The target was a rubrerythrin diiron-binding domain-containing protein from Spirochaetota. Its site was a mostly helical surface, where a patch of methionines and other nonpolar side chains lay among charged and polar ones.

Target sequence: MDIFEIAIQMEKEGAVFYYDLADKAPTKGFKTIFKMLAEDEEKHQEVFTKLKNKSESVMVPTKVADKAMSIIRGFKKEDFEKEKAQMQVYERALNVEKMSIEFYEAQMGNLETEEMRKNVEEILNEEKRHYSMLEELIKMLSRPESWVENAEFGVREDY

Starting minibinder, 63 residues: MSKKDLIDLLIELYSELMRKYPSEEIAEAFYEFRKADLNGELDDDEILIRYLERMIELYEKYQ

In silico complex, binder last:
Amino acid sequence: MDIFEIAIQMEKEGAVFYYDLADKAPTKGFKTIFKMLAEDEEKHQEVFTKLKNKSESVMVPTKVADKAMSIIRGFKKEDFEKEKAQMQVYERALNVEKMSIEFYEAQMGNLETEEMRKNVEEILNEEKRHYSMLEELIKMLSRPESWVENAEFGVREDY
Amino acid sequence: MSKKDLIDLLIELYSELMRKYPSEEIAEAFYEFRKADLNGELDDDEILIRYLERMIELYEKYQ
């Protein structure tokens, strides 16, 4: 498989994985978060499909990471407790994003056109935002004090 | 070494090879490793060891 064929399959399989997480998530908030991530993966798949077919493409970033953090700010202790049993699967989601980042970074120098580089760079930056959001979410699930920090987390300080 | 640590190491090693050698073979091996992790297959120690062996094989081939 060439680089774009691999990217298309990675994004497709990532979308399926996130839809499955959304279906199985115990809380409505996490269902919404994973559905949004799945939809972003589908958008990336479409962009790679267009790049492979040499069709015109413009990758437009979403605000999924910001929306996800807003949902998490509304969580109570009992919502986090319901989700804690799924920790291993959420850590797998983190690895999915990490490996996508590593793949696209490694392939950036092999992209033939400026259009390809611009689109892949936007996808890469979006995957980094997904990773950072998931990393914070897992951190909050891992620590009892996360629920106190969640209240503080919802207030952006130091600007 | 924990399983999580080994998976993290494999990600780093595959990424290093991909950056050093523009090879379809290495990219496909990375893809298959990611797919196995995504599907929960790496929970099986025998499968994880096969990916470690594959990584060693690629490292020796491209050195």

The binder's second helix made most of the interface, laying F30, Y31, F33, R34 and L38 across target M10, E13, F17, V96, M99 and F103. Its first helix added I11, S15, M18 and R19 along the stretch from target K98 to A106. All structures and effects on binding described here came from computational prediction, not from laboratory measurement. Each step edited the best design so far, called the parent, and edits were carried forward only if they improved on it.

In the first step, F30M and L38D seemed to diminish predicted affinity severely. Binder F30 had rested on target M99 and F103, and L38 on target E13, F17 and V96. The variant could not be placed reliably, so its contacts were unknown, but a carboxylate near target E13 and those nonpolar residues was a plausible liability.

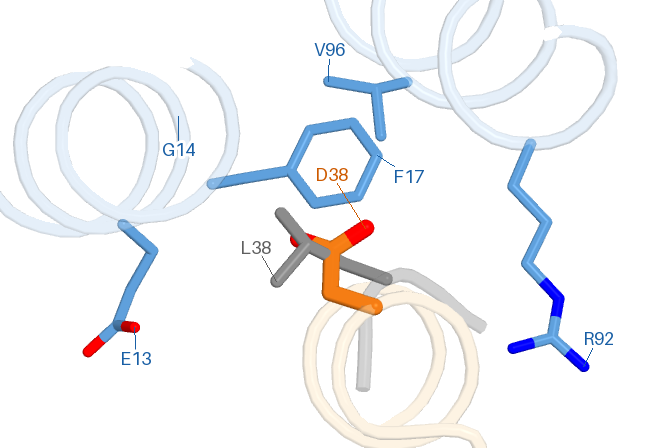
L38D near target E13, F17 and V96, with the old side chain gray, the new one orange and target residues blue. These views use one predicted model apiece and draw its polar contacts as dashes; the text follows the consensus of the predictions, so the two can differ.

With P22K, R34W and D37H, predicted target engagement was comparable to the parent's. Binder W34 retained the arginine's contacts with target M10, M99 and S100, H37 hydrogen-bonded to target N95, and K22 reached the backbone of target A106. Losing the salt bridge from binder D43 to target R92 may have offset these gains.

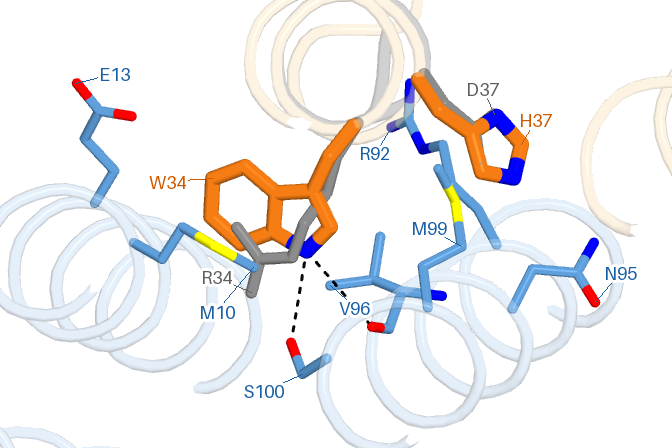
R34W and D37H near target M10, N95, M99 and S100.

The predicted effect of R19F and R34K was weaker binding. Phenylalanine could not replace the salt bridge from binder R19 to target E102, and K34 touched target S100 without hydrogen-bonding to it. Either missing polar interaction could have been responsible.

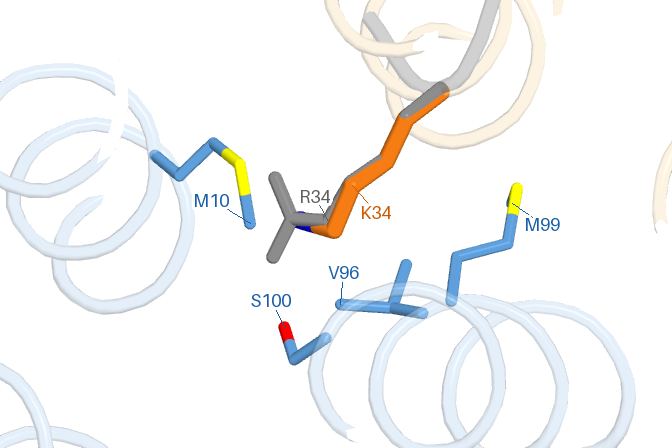
R34K near target M10, V96, M99 and S100.

The binder was next modified through P22K and A27L, and its computed affinity rose. Binder A27 had only grazed target I6 and Q107, whereas the longer leucine settled against both. Position 22 still just brushed target N110, so better filling at 27 was the likelier explanation, although that edit was not tested alone. This design became the parent.

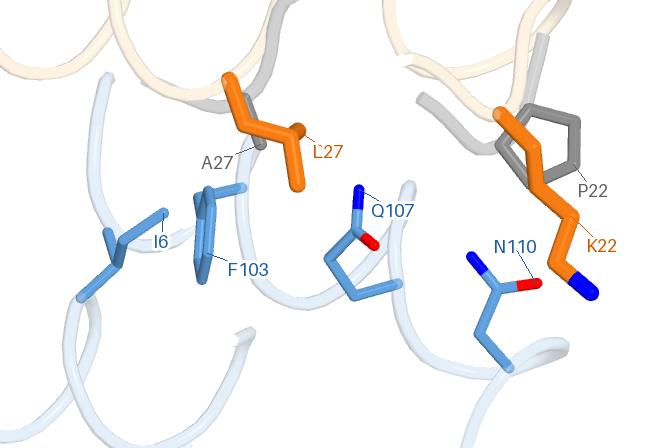
A27L and P22K near target I6, F103, Q107 and N110.

Together, R19V, K22Y and E24P appeared to cut modelled affinity sharply. Valine gave up the salt bridges from binder R19 to target E102 and E105, and proline lost the hydrogen bond to the backbone of target M1. The binder shifted, and the new contact between its Y22 and target F103 evidently did not compensate.

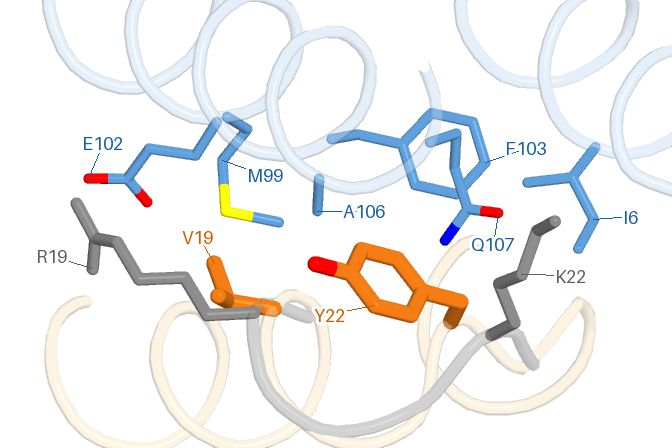
K22Y and R19V near target E102, F103 and A106, with the old binder laid onto the new pose.

Predicted engagement was greatly reduced by I11E, F33K and L38I. Binder I11 had lain against target N95, K98 and M99. Glutamate there formed a salt bridge with target K98 but also approached target E102, which lost its bridge to binder R19. Charge repulsion may have contributed, as may setting binder K33 against the nonpolar target M99.

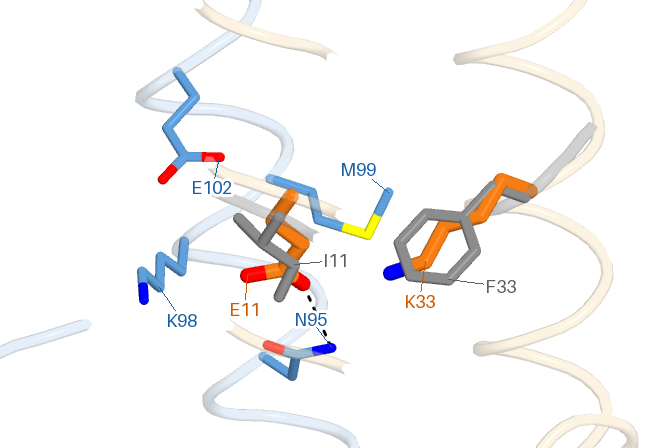
I11E and F33K near target N95, K98, M99 and E102.

The expected result of S15D and D37E was that binding weakened. Binder S15 had hydrogen-bonded to target E102, and aspartate replaced that bond with a meeting of negative charges. Since binder E37 kept the hydrogen bond to target N95, repulsion at position 15 was the simpler explanation.

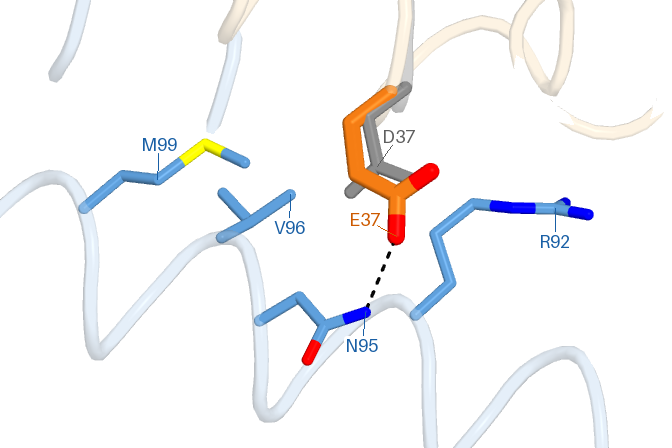
D37E near target R92, N95, V96 and M99.

The next step introduced K22T, E24M and L38Y, and computed affinity fell steeply. Binder Y38 still met target E13, F17 and V96, but the binder moved, and neither M24 nor E28 of the binder hydrogen-bonded to the backbone of target M1. The bulkier ring, the loosened hold on the target's N-terminus, or both could have been responsible.

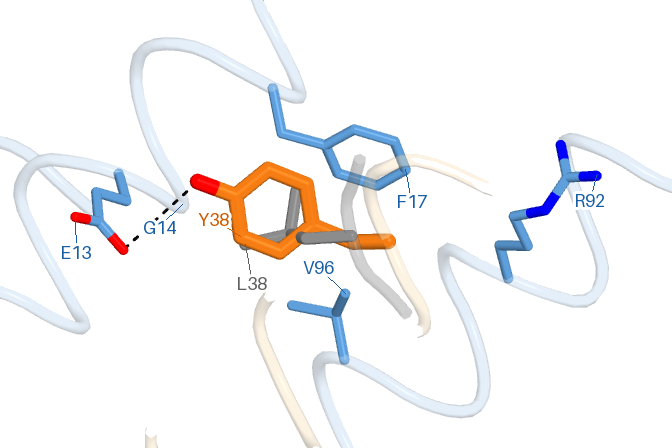
L38Y near target E13, F17 and V96.

The pair L38I and N39K seemed to leave predicted affinity intact. Isoleucine, nonpolar and the same size as leucine, preserved the contacts with target E13, F17 and V96. Binder position 39 remained at the margin, scarcely reaching target R92.

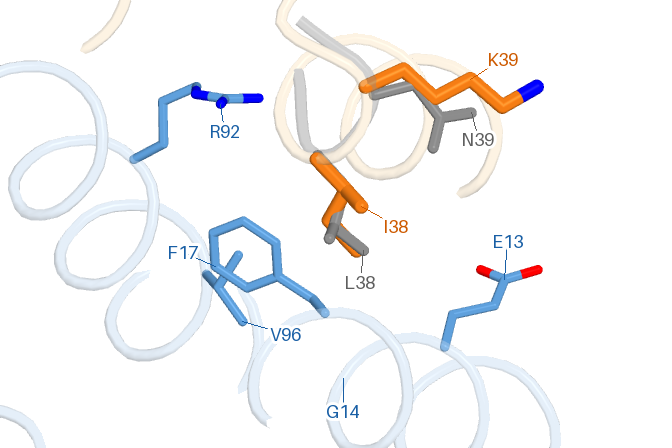
L38I and N39K near target F17, R92 and V96.

After Y31R and R34F, modelled engagement remained close to the parent's. Binder Y31 had spread over target M1, I6, Q9, M10 and E13, and arginine traded this broad contact for a salt bridge to target E13. Binder F34 covered target M10, V96 and M99. Charge pairing and nonpolar contact may together have balanced what was lost.

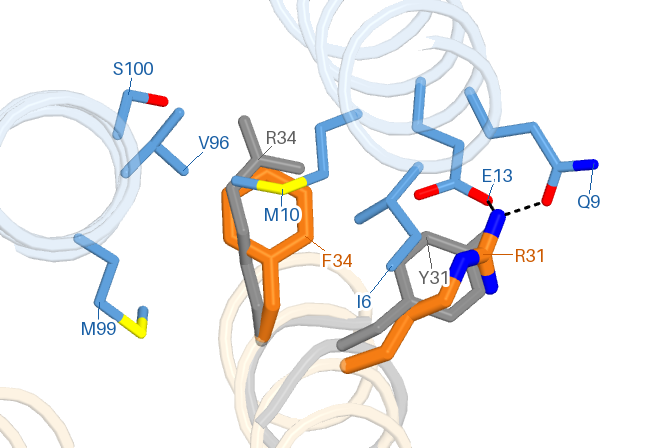
Y31R and R34F near target M10, E13, V96 and M99.

The predicted consequence of K22T, L38Q and N39D was much weaker binding. Binder Q38 hydrogen-bonded to the backbone of target E13, but it put a polar amide against target F17 and V96, where shedding water was probably costly. Binder D39 made no lasting contact, and binder D37 lost its hydrogen bond to target N95.

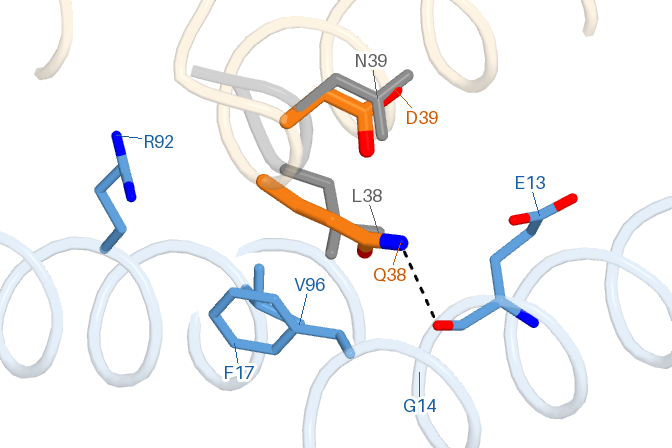
L38Q and N39D near target E13, F17, R92 and V96.

When the binder received K35S, D37Y and L38I, its computed affinity held steady. Binder Y37 stretched across target R92, N95, V96 and M99 while keeping the hydrogen bond to N95. Binder K35 had leaned on target E13, and the shorter serine offered a hydrogen bond instead. Gains and losses may have cancelled, and the parent stayed in place.

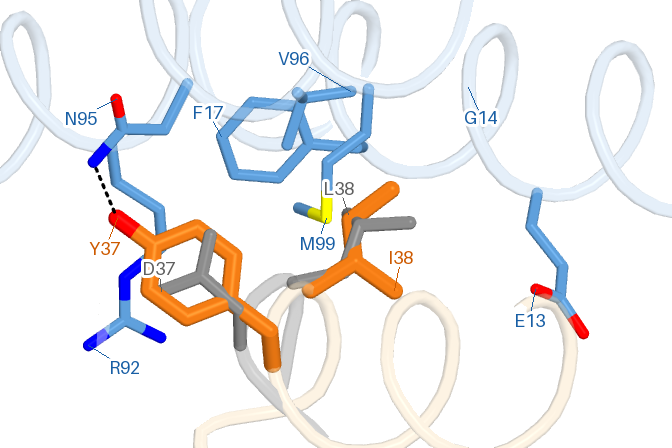
L38I and D37Y near target F17, R92, N95 and V96.

M18R and D37W appeared to lower predicted affinity drastically. In the parent, binder M18 had touched target F103, and D37 had hydrogen-bonded to target N95. No dependable arrangement emerged for the variant, so a charge beside target F103 and an oversized ring at binder position 37 remained only possible causes.

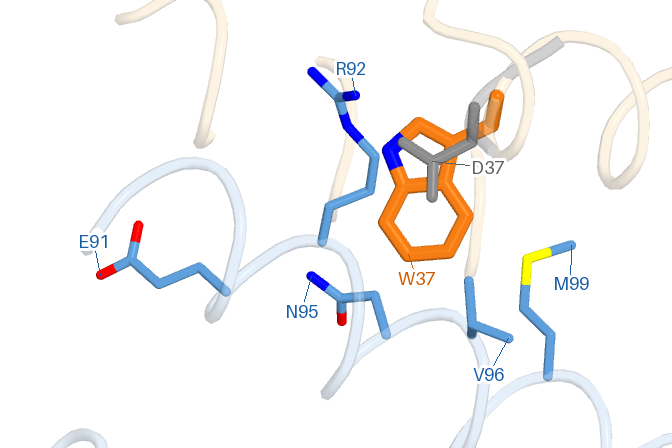
D37W near target R92, N95, V96 and M99.

Y51H and M55A gave predicted engagement similar to the parent's. Both positions lay on the binder's third helix and had no persistent contact with the target before or after, which probably explained the tolerance.

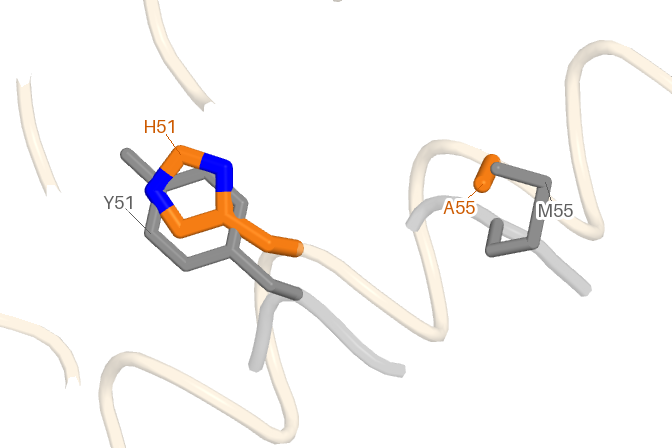
Y51H and M55A, with no target residue close enough to be drawn.

The modelled effect of E24N, R34V and L38K was that binding became far weaker. Binder N24 lost the hydrogen bond to target M1, and the short V34 reached target M99 but no longer M10. Binder K38 bonded to the backbone of target M10, yet brought a charge against target F17 and V96. Any of these changes could have outweighed a new salt bridge from binder D8 to target K98.

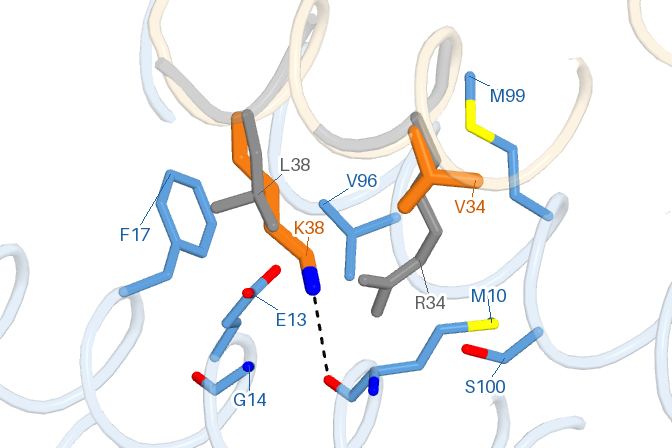
L38K and R34V near target M10, F17, V96 and M99.

Through I11W, M18I and E28D, the binder's computed affinity dropped a long way. Binder I18 still met target F103, and D28 still bonded to target M1. Binder W11, however, kept target M99 while losing N95 and K98, and binder F33 also came away from M99. This suggested that the large ring had disturbed the local fit.

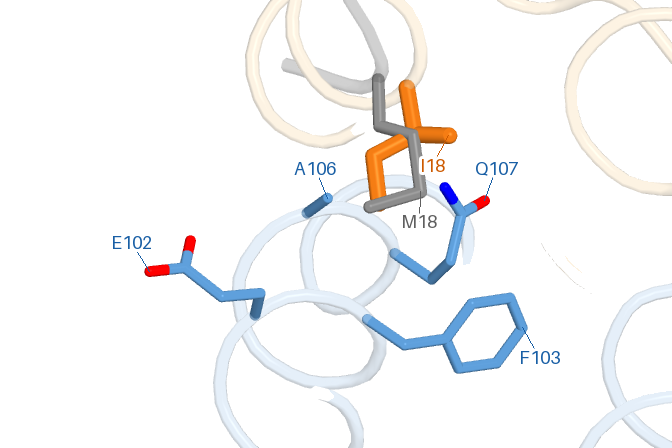
M18I near target E102, F103 and A106.

D5E, S15A and L38I seemed to preserve predicted affinity. Binder position 5 lay outside the interface, and I38 reproduced the leucine's contacts. Binder A15 stayed against target E102 without the serine's hydrogen bond, suggesting that this bond was dispensable.

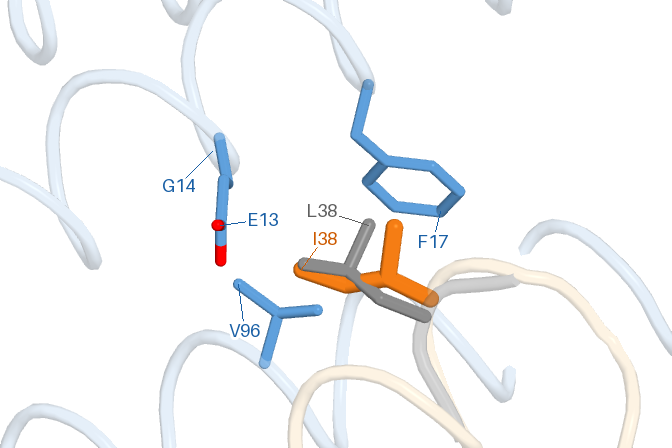
L38I near target E13, G14, F17 and V96.

With M18Y, K22H and Y31I, modelled engagement was far below the parent's. Binder I31 only skimmed target I6, giving up the tyrosine's broad contact and its hydrogen bond to target E13. Unlike the earlier arginine, it offered E13 nothing in exchange. Binder Y18 also met target Q107 instead of F103, so the loss could not be assigned to one position.

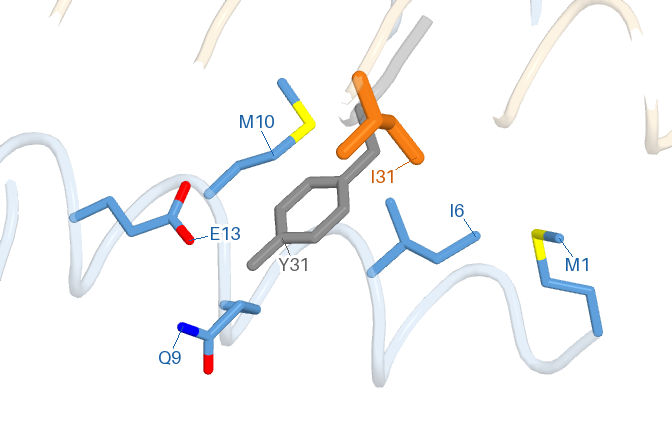
Y31I near target I6, Q9, M10 and E13.

The predicted effect of S15A, D37Y and L38I was stronger binding. Binder Y37 covered target R92, N95, V96 and M99 and hydrogen-bonded to N95, I38 lay against target F17 and V96, and A15 stayed beside target E102. Binder D43 regained its salt bridge to target R92. The tyrosine's wider coverage plausibly helped, but each edit had already appeared in a neutral combination, so the gain belonged to the set. All three were kept.

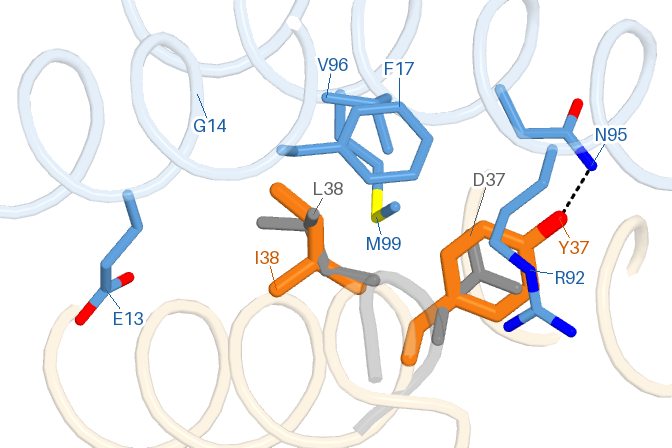
D37Y and L38I near target F17, R92, N95, V96 and M99.

This design was the best overall, carrying S15A, P22K, A27L, D37Y and L38I. It had a confidently modelled interface and was predicted to bind better than the starting design.

Final sequence: MSKKDLIDLLIELYAELMRKYKSEEILEAFYEFRKAYINGELDDDEILIRYLERMIELYEKYQ

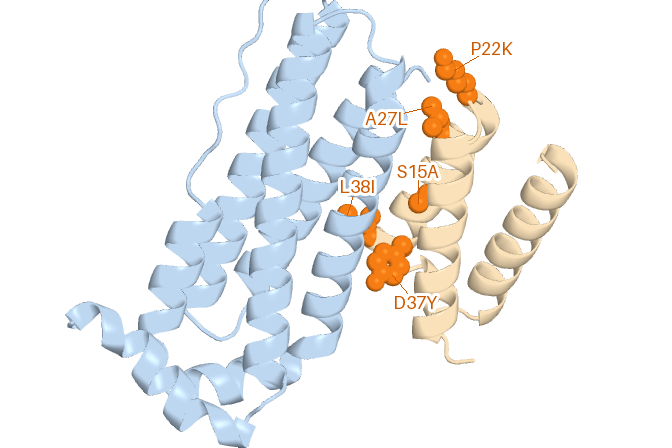
The final complex, with the target pale blue, the binder pale orange and side chains that differ from the start as orange spheres.

The predictions favored a binder that covered the target's nonpolar patch and paired with the polar residues around it. Binder I11, F30 and F33 gathered around target M99, with M18 beside target F103. The improving combinations placed a leucine at binder position 27, toward target Q107, and a tyrosine at 37, over target R92, N95 and V96. Binder position 38 was best served by leucine or isoleucine against target F17 and V96. Position 31 accepted tyrosine or arginine, both of which bonded to target E13, and position 34 accepted arginine or a large aromatic residue spanning target M10 and M99. At the rim, the favored design had a small, uncharged residue at 15, salt bridges from binder R19 to target E102 and from binder D43 to target R92, and a hydrogen bond to the backbone of target M1.

The predictions disfavored acidic residues at binder positions 11 and 15 near target E102, tryptophan at 11, replacement of binder M18, R19 or E24, and charged, polar or aromatic residues at 38. Because every step combined edits, these preferences were inferred from patterns across variants.